# Mutating a minibinder against a PepSY domain-containing protein

Target, from Thermoproteaceae: MYYYEEAPIAAMGRTPAEARVYKYVECSVVEKSATALTAMCKPNTLIKIYKQEGEGVEYVVEFTDTDTGLTEKYRVDLSTAVVIRRYLESRSR

Starting binder, 88 residues: DSLLDMMQEYLEGLGDEGLERIFRDFRRDLDAAESDEEEERVLRRVIGRASRYKREEGSSLSPKEREFLNMLIFNAQMDLDEVRERMQ

In silico complex, binder last:
Amino acid sequence: MYYYEEAPIAAMGRTPAEARVYKYVECSVVEKSATALTAMCKPNTLIKIYKQEGEGVEYVVEFTDTDTGLTEKYRVDLSTAVVIRRYLESRSR
Amino acid sequence: DSLLDMMQEYLEGLGDEGLERIFRDFRRDLDAAESDEEEERVLRRVIGRASRYKREEGSSLSPKEREFLNMLIFNAQMDLDEVRERMQ
């Protein structure tokens, strides 16, 4: 078995988006496709992952507080997007 | 699998024929797997192929190609651990 890099979970837990996503343990994925995923997480949080239009390959993770409408966005690379997506899907079954 | 579709879309933007072949073979073999034992074998194979490609291409890989390879290996290893747990 080859691990040429640090354990992905440890490395991924260092980005702000990952650290924030991991605070949510009860989620329901309400939409998913090749380009986007949307999850409703308790408490009162909508999390969206989608590909940013434009040059280059870049993804965005949005956290929306459903009570206030406040939205905060994180730009992430492919690896981080994959990890967050796997995490949210695992919470949703 | 929508995650594999996401990875496929990323890959299509890179124009790397070798990577395209590795991933296409992986998806085909994974779809054809009919048991945990077969799935385990497919996952081991793609990890080996991706690792060899990364080593053989070395510094000639673009940052995006290297990122895809790292993520492919990571994702396959996570699935492999899960399959092996089911097989116990």

The binder's helices 1 and 4 meet a helical stretch of the target, where nonpolar Leu78, Ala81 and Val82 lie near Arg85 and Arg86. Target Tyr59, on a strand, and Ala34, in a loop, extend the site. All structures and binding changes here come from computer prediction, not laboratory measurement.

Each mutant is built from and compared with the working design, the best so far. Mutations are always in the binder.

## The edge of helix 1 and the face of helix 4

Problem: Glu9 only grazes target Ala34, Thr35 and Lys51. Could you tell me whether Glu9Asn improves predicted affinity?

Solution: Yes, predicted affinity improves, and Asn9 is kept. It hydrogen-bonds to target Lys51, perhaps because the shorter side chain places its polar tip better. The gain comes despite lost packing at binder Leu3, Phe74 and Asn75.

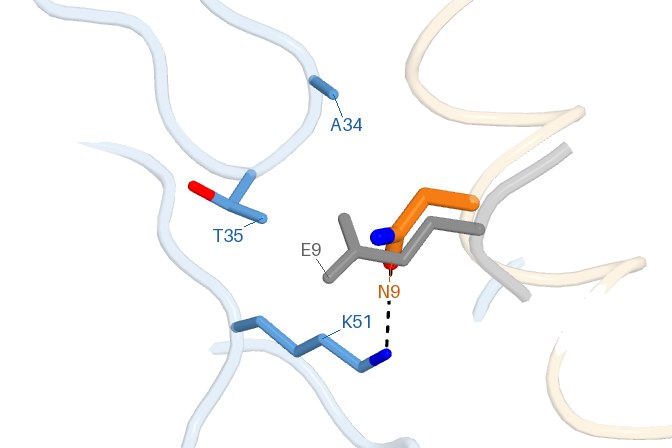
Glu9Asn beside target Ala34, Thr35 and Lys51, with the old side chain gray, the new one orange and target residues blue. Each close-up shows one of several predicted models, with close polar atoms joined by dashes; a bond that most other predictions lack is treated as absent in the text.

Problem: Asn70 has no steady target contact, and Phe74 now lies against target Tyr2. Can I order Asn70Asp with Phe74Leu without worrying about losing binding?

Solution: Yes, predicted binding improves greatly, and both are kept. Asp70 makes no steady contact and Leu74 just brushes target Val83, but binder Met7 and Asn75 gain packing against target Val82. Removing the ring may let the helices settle closer, though neither mutation is tested alone.

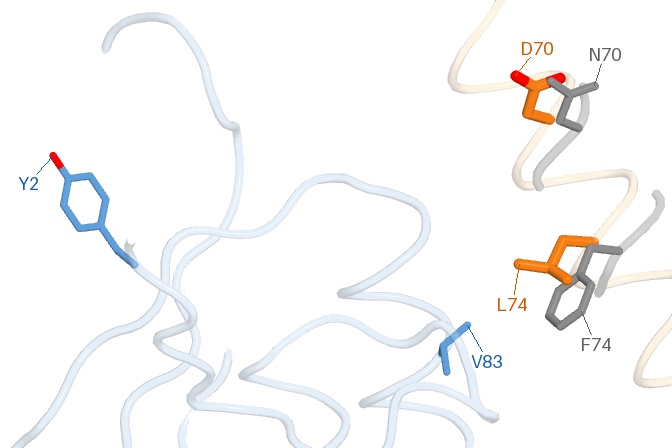
Phe74Leu and Asn70Asp, with target Tyr2 and Val83.

Problem: Glu67 sits near like-charged target Asp77, packs against Leu78 and hydrogen-bonds to its backbone. Met78 rests on target Arg86, with which Asp79 and Glu82 form salt bridges. What is your verdict on Glu67Asn, Met78Ser, Asp79Arg and Glu82Leu together: help, hindrance or neither?

Solution: A large predicted hindrance, with no reliable bound structure. Removing both acids and putting a positive charge near target Arg86 is a plausible cause, but the mutations cannot be separated.

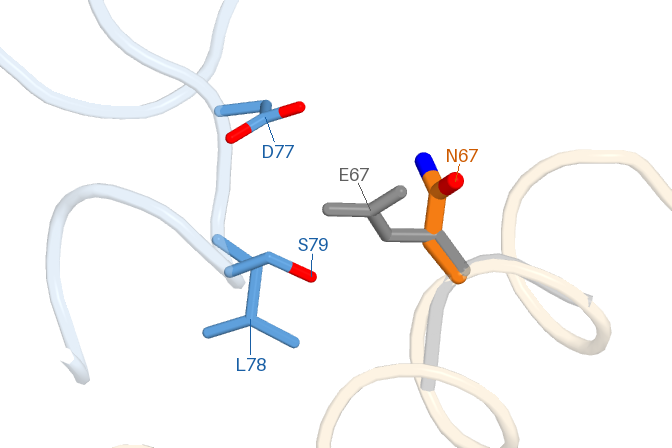
Glu67Asn overlaid on the earlier pose, with target Asp77, Leu78 and Ser79.

Problem: Met71 nestles against target Leu78, Ser79 and Val82. Does Met71Lys improve complementarity?

Solution: No, predicted binding worsens sharply, and the binder's placement becomes uncertain. Lysine is similarly long and flexible, but burying its charge against leucine and valine is probably costly.

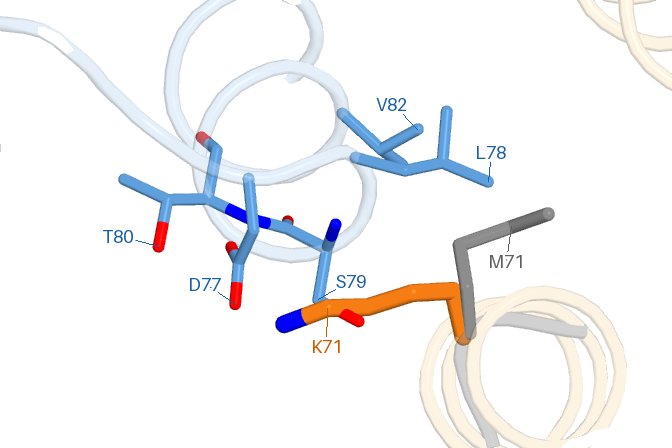
Met71Lys overlaid on the earlier pose, with target Leu78, Ser79 and Val82.

## Around binder position 6

Problem: Met6 contacts target Ala34, Tyr59, Ala81, Val82 and Arg85, while Leu43, in helix 3, has no steady target contact. Do Met6Phe and Leu43Ala improve affinity?

Solution: Yes, predicted affinity improves, and both carry forward. Phe6 retains those neighbors and adds target Thr35, though binder Leu3 loses touch with Val82. Ala43 stays off the interface. The ring may fill this largely nonpolar pocket better, but its contribution is not isolated.

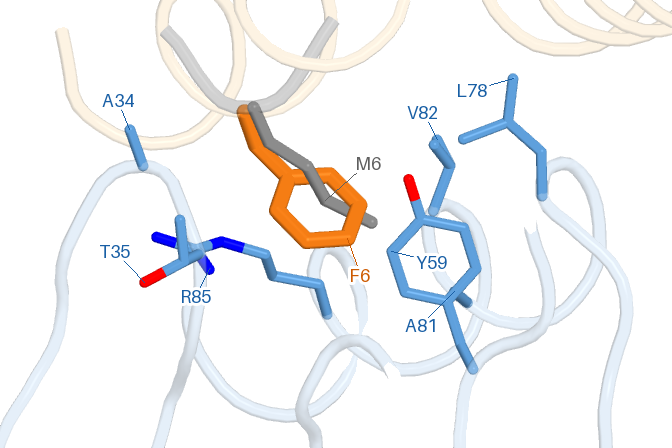
Met6Phe among target Ala34, Thr35, Tyr59, Ala81, Val82 and Arg85.

Problem: Phe6 occupies that pocket, and Phe68 skims target Leu78. Can I order Phe6Ala with Phe68Asn without risking binding?

Solution: No, binding is predicted to fall steeply, and no dependable complex emerges. Alanine would leave much of the pocket empty, and losing Phe68 might also disturb the binder's own packing.

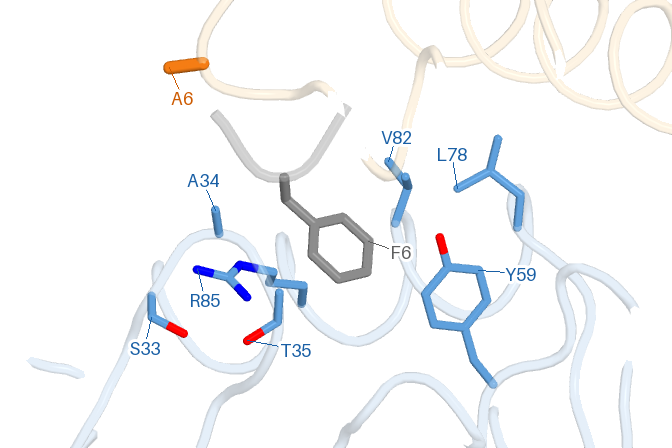
Phe6Ala overlaid on the earlier pose, with target Ala34, Tyr59, Val82 and Arg85.

Problem: The pocket around Phe6 includes target Tyr59, Ala81 and Val82. Is Phe6Tyr a help, a hindrance or neither?

Solution: A severe hindrance in the prediction, leaving the binding mode unresolved. Only a hydroxyl is added, which suggests the pocket lacks either room or a hydrogen-bond partner for it.

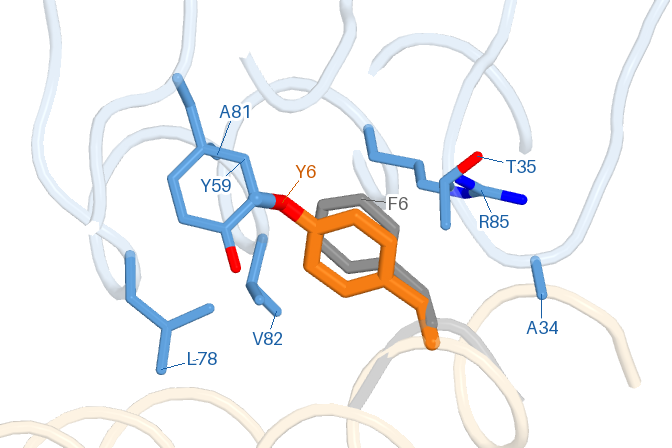
Phe6Tyr with target Ala34, Tyr59, Ala81 and Val82.

Problem: Phe6 fills the same pocket, while Asn75 touches target Val82 and hydrogen-bonds to Arg86. Do Phe6Leu and Asn75Asp improve the fit?

Solution: No, modelled binding is far worse, without a trustworthy pose. Branched leucine may fit the pocket poorly, or aspartate may bring charge too near target Val82.

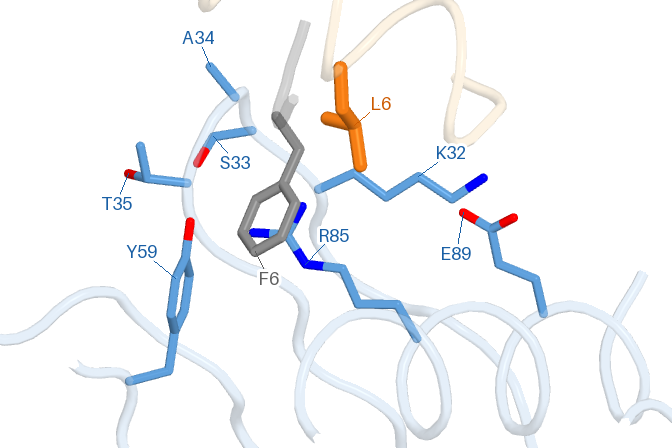
Phe6Leu with target Ala34, Thr35, Tyr59 and Arg85.

Problem: Leu3 leans on target Arg85 and Arg86, and Asn75 spans target Val82 and Arg86. Could you say whether Leu3Asn with Asn75Glu raises affinity?

Solution: No, predicted affinity drops heavily, and the docking is uncertain. Asparagine would offer less nonpolar cover for the arginines' hydrocarbon stems. An acid at 75 again accompanies a loss, although neither acid is tested alone.

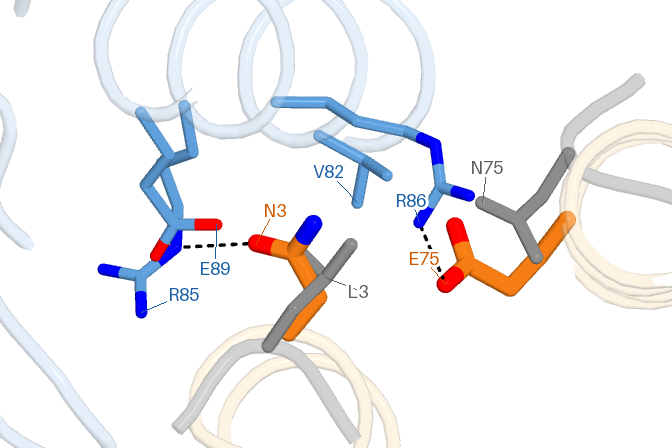
Leu3Asn and Asn75Glu, with target Val82, Arg85 and Arg86.

Problem: Beside Phe6 in its pocket, Tyr10 contacts target Val57, Tyr59 and Leu78. Can I safely order Phe6Met with Tyr10Trp?

Solution: No, binding is expected to drop a long way, and no clear arrangement is found. Methionine has already been accommodated at 6, so suspicion falls on the bulk of tryptophan.

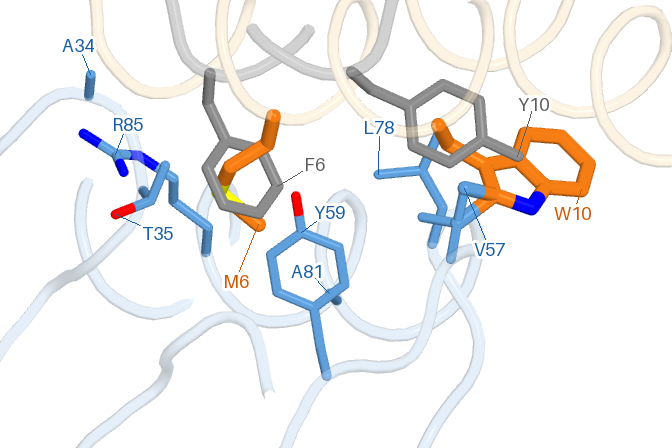
Phe6Met and Tyr10Trp, with target Val57, Tyr59, Leu78 and Ala81.

Problem: Asp5 rests against target Ala34, which Phe6 also touches. What is your verdict on Asp5Met with Phe6Tyr?

Solution: A major predicted hindrance, with no settled pose. Tyr6 alone does comparable damage, so this shows only that Met5 does not rescue it.

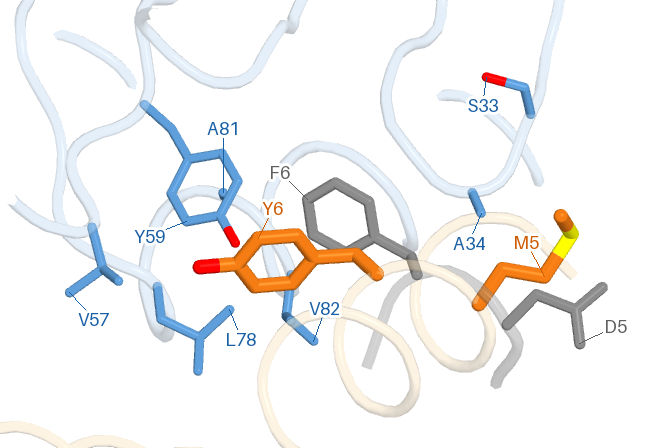
Phe6Tyr and Asp5Met overlaid on the earlier pose, with target Ala34, Tyr59 and Ala81.

Problem: Phe6 and Tyr10 both touch target Tyr59, Leu74 now packs against target Val83, and Asp16, in a loop, has no steady target contact. Do Phe6Met, Tyr10Phe, Asp16His and Leu74Gln improve complementarity?

Solution: Yes, predicted binding improves, and this mutant becomes the working design. Met6 keeps the pocket contacts except target Thr35, and Phe10 lies against target Glu58, Tyr59 and Leu78. Gln74 hydrogen-bonds to the backbone of target Ser79, His16 makes no steady contact, and binder Leu3 regains target Val82. The new hydrogen bond and the less polar ring at 10 may both help, but neither is isolated.

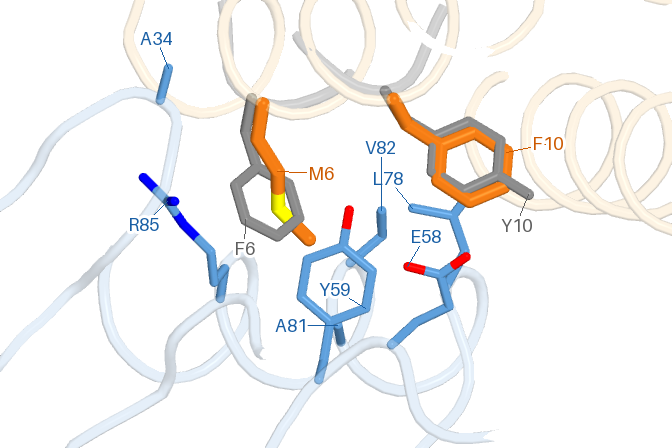
Phe6Met and Tyr10Phe, with target Glu58, Tyr59, Leu78 and Val82.

## Around target Leu78, Ser79 and Lys51

Problem: Phe68 grazes target Leu78, and Asp70 grazes target Ser79, whose backbone bonds to Gln74. Glu82 pairs with target Arg86. Do Phe68Val, Asp70Asn, Gln74Asn and Glu82Val together raise affinity?

Solution: No, predicted affinity falls markedly, and the complex is poorly defined. Asn74 may be too short to reach target Ser79, and Val82 in the binder cannot form a salt bridge. The other mutations may contribute too.

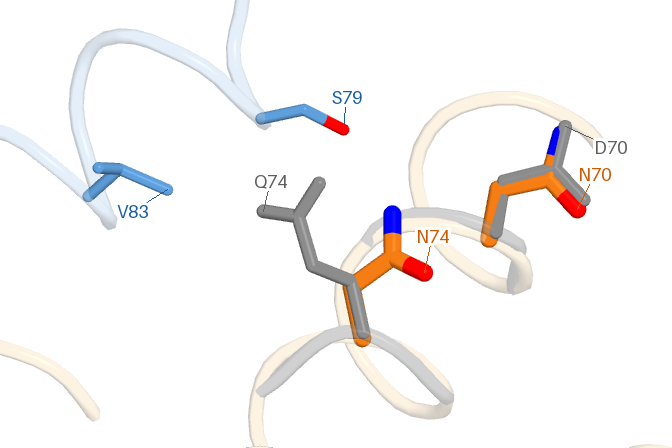
Gln74Asn and Asp70Asn overlaid on the earlier pose, with target Ser79 and Val83.

Problem: Glu67, near target Asp77, packs against Leu78 and bonds to its backbone, while Phe68 touches Leu78 lightly. Can I order Glu67Leu with Phe68Val without losing binding?

Solution: No, computed binding is much weaker, with no credible placement. Leucine removes a possible charge repulsion but also the side chain's ability to hydrogen-bond, which may matter more. Val68 could equally be responsible.

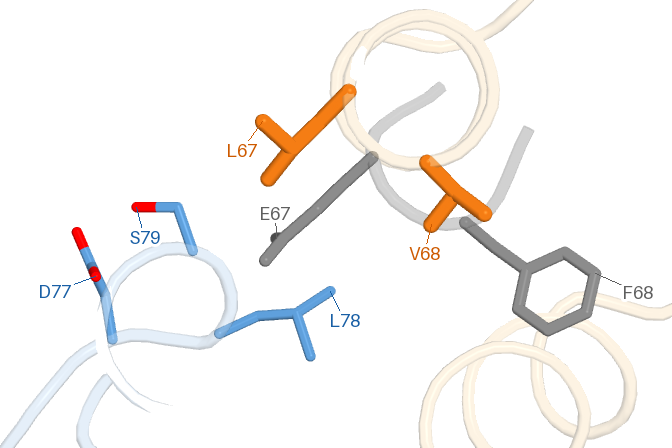
Glu67Leu and Phe68Val, with target Asp77, Leu78 and Ser79.

Problem: Met6 sits among target Ala34, Tyr59, Ala81, Val82 and Arg85, and Phe68 borders target Leu78. Are Met6Ala and Phe68Ile a help, a hindrance or neither?

Solution: A large predicted hindrance, and the pose is again uncertain. An underfilled pocket is a likely cause, though both Ala6 mutants also replace Phe68.

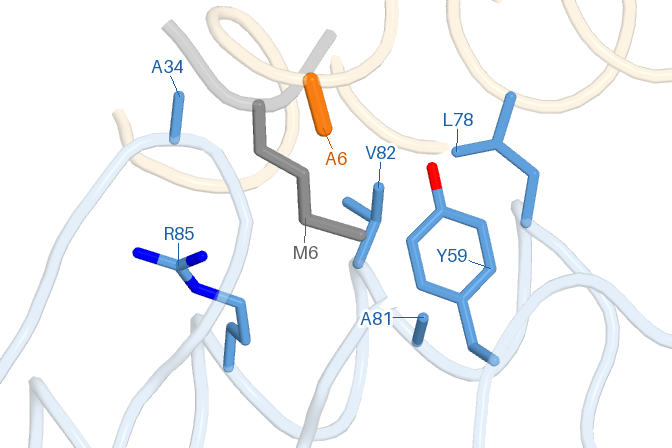
Met6Ala overlaid on the earlier pose, with target Tyr59, Ala81, Val82 and Arg85.

Problem: Met6 holds the pocket beside target Tyr59, and Asn9 hydrogen-bonds to target Lys51. Do Met6Phe and Asn9Asp improve complementarity?

Solution: No, predicted binding worsens. Phe6 again reaches target Thr35, and Asp9 forms a salt bridge with target Lys51, so the contacts do not explain the loss. Added contacts need not make a better design.

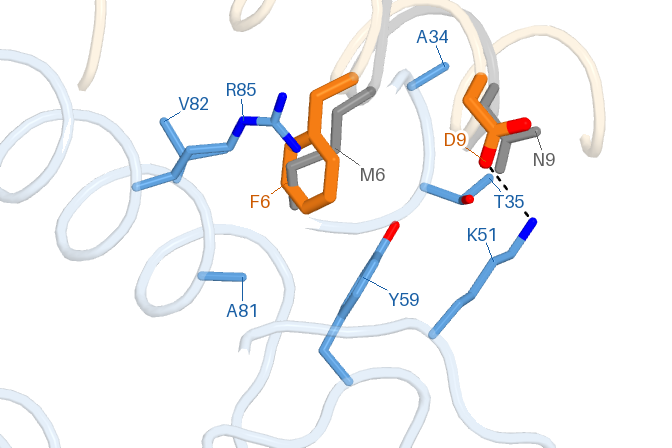
Met6Phe and Asn9Asp, with target Thr35, Lys51 and Tyr59.

## What the target wants from a binder

The best design is the mutant that introduces Gln74. Relative to the start it carries Glu9Asn, Tyr10Phe, Asp16His, Leu43Ala, Asn70Asp and Phe74Gln. Its predicted binding is far better, and its interface is confidently modelled.

Final binder: DSLLDMMQNFLEGLGHEGLERIFRDFRRDLDAAESDEEEERVARRVIGRASRYKREEGSSLSPKEREFLDMLIQNAQMDLDEVRERMQ

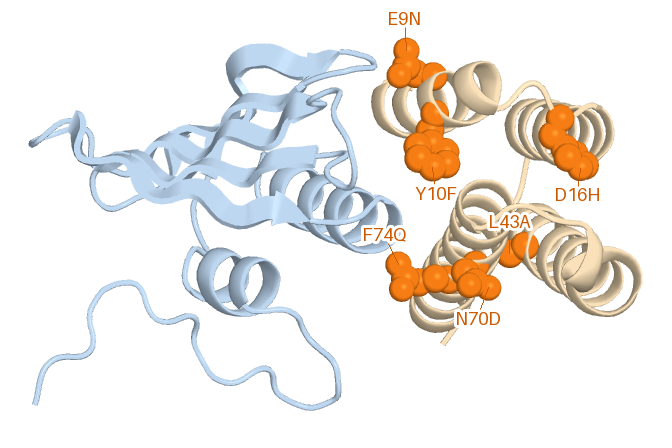
The final complex, with the target pale blue, the binder pale orange and side chains that differ from the start as orange spheres.

The predictions favor a nonpolar center: methionine or, in some backgrounds, phenylalanine at binder position 6, with Leu3, Met7, Phe10 and Met71 covering the target surface around Tyr59, Leu78 and Val82.

Around it, they favor neutral hydrogen-bonding side chains: Asn9 for target Lys51, Gln74 for the target Ser79 backbone and Asn75 for target Arg86. The best design also has Glu67 bonding to the target Leu78 backbone, Lys64 pairing with target Glu58, and Met78, Asp79 and Glu82 engaging target Arg86.

The clearest things to avoid are Tyr6 and Lys71, each predicted to be very damaging alone. Combined mutations give less certain warnings against Ala6, Leu6, Trp10, acids at 75, replacing Phe68, and removing the acids that face target Arg86.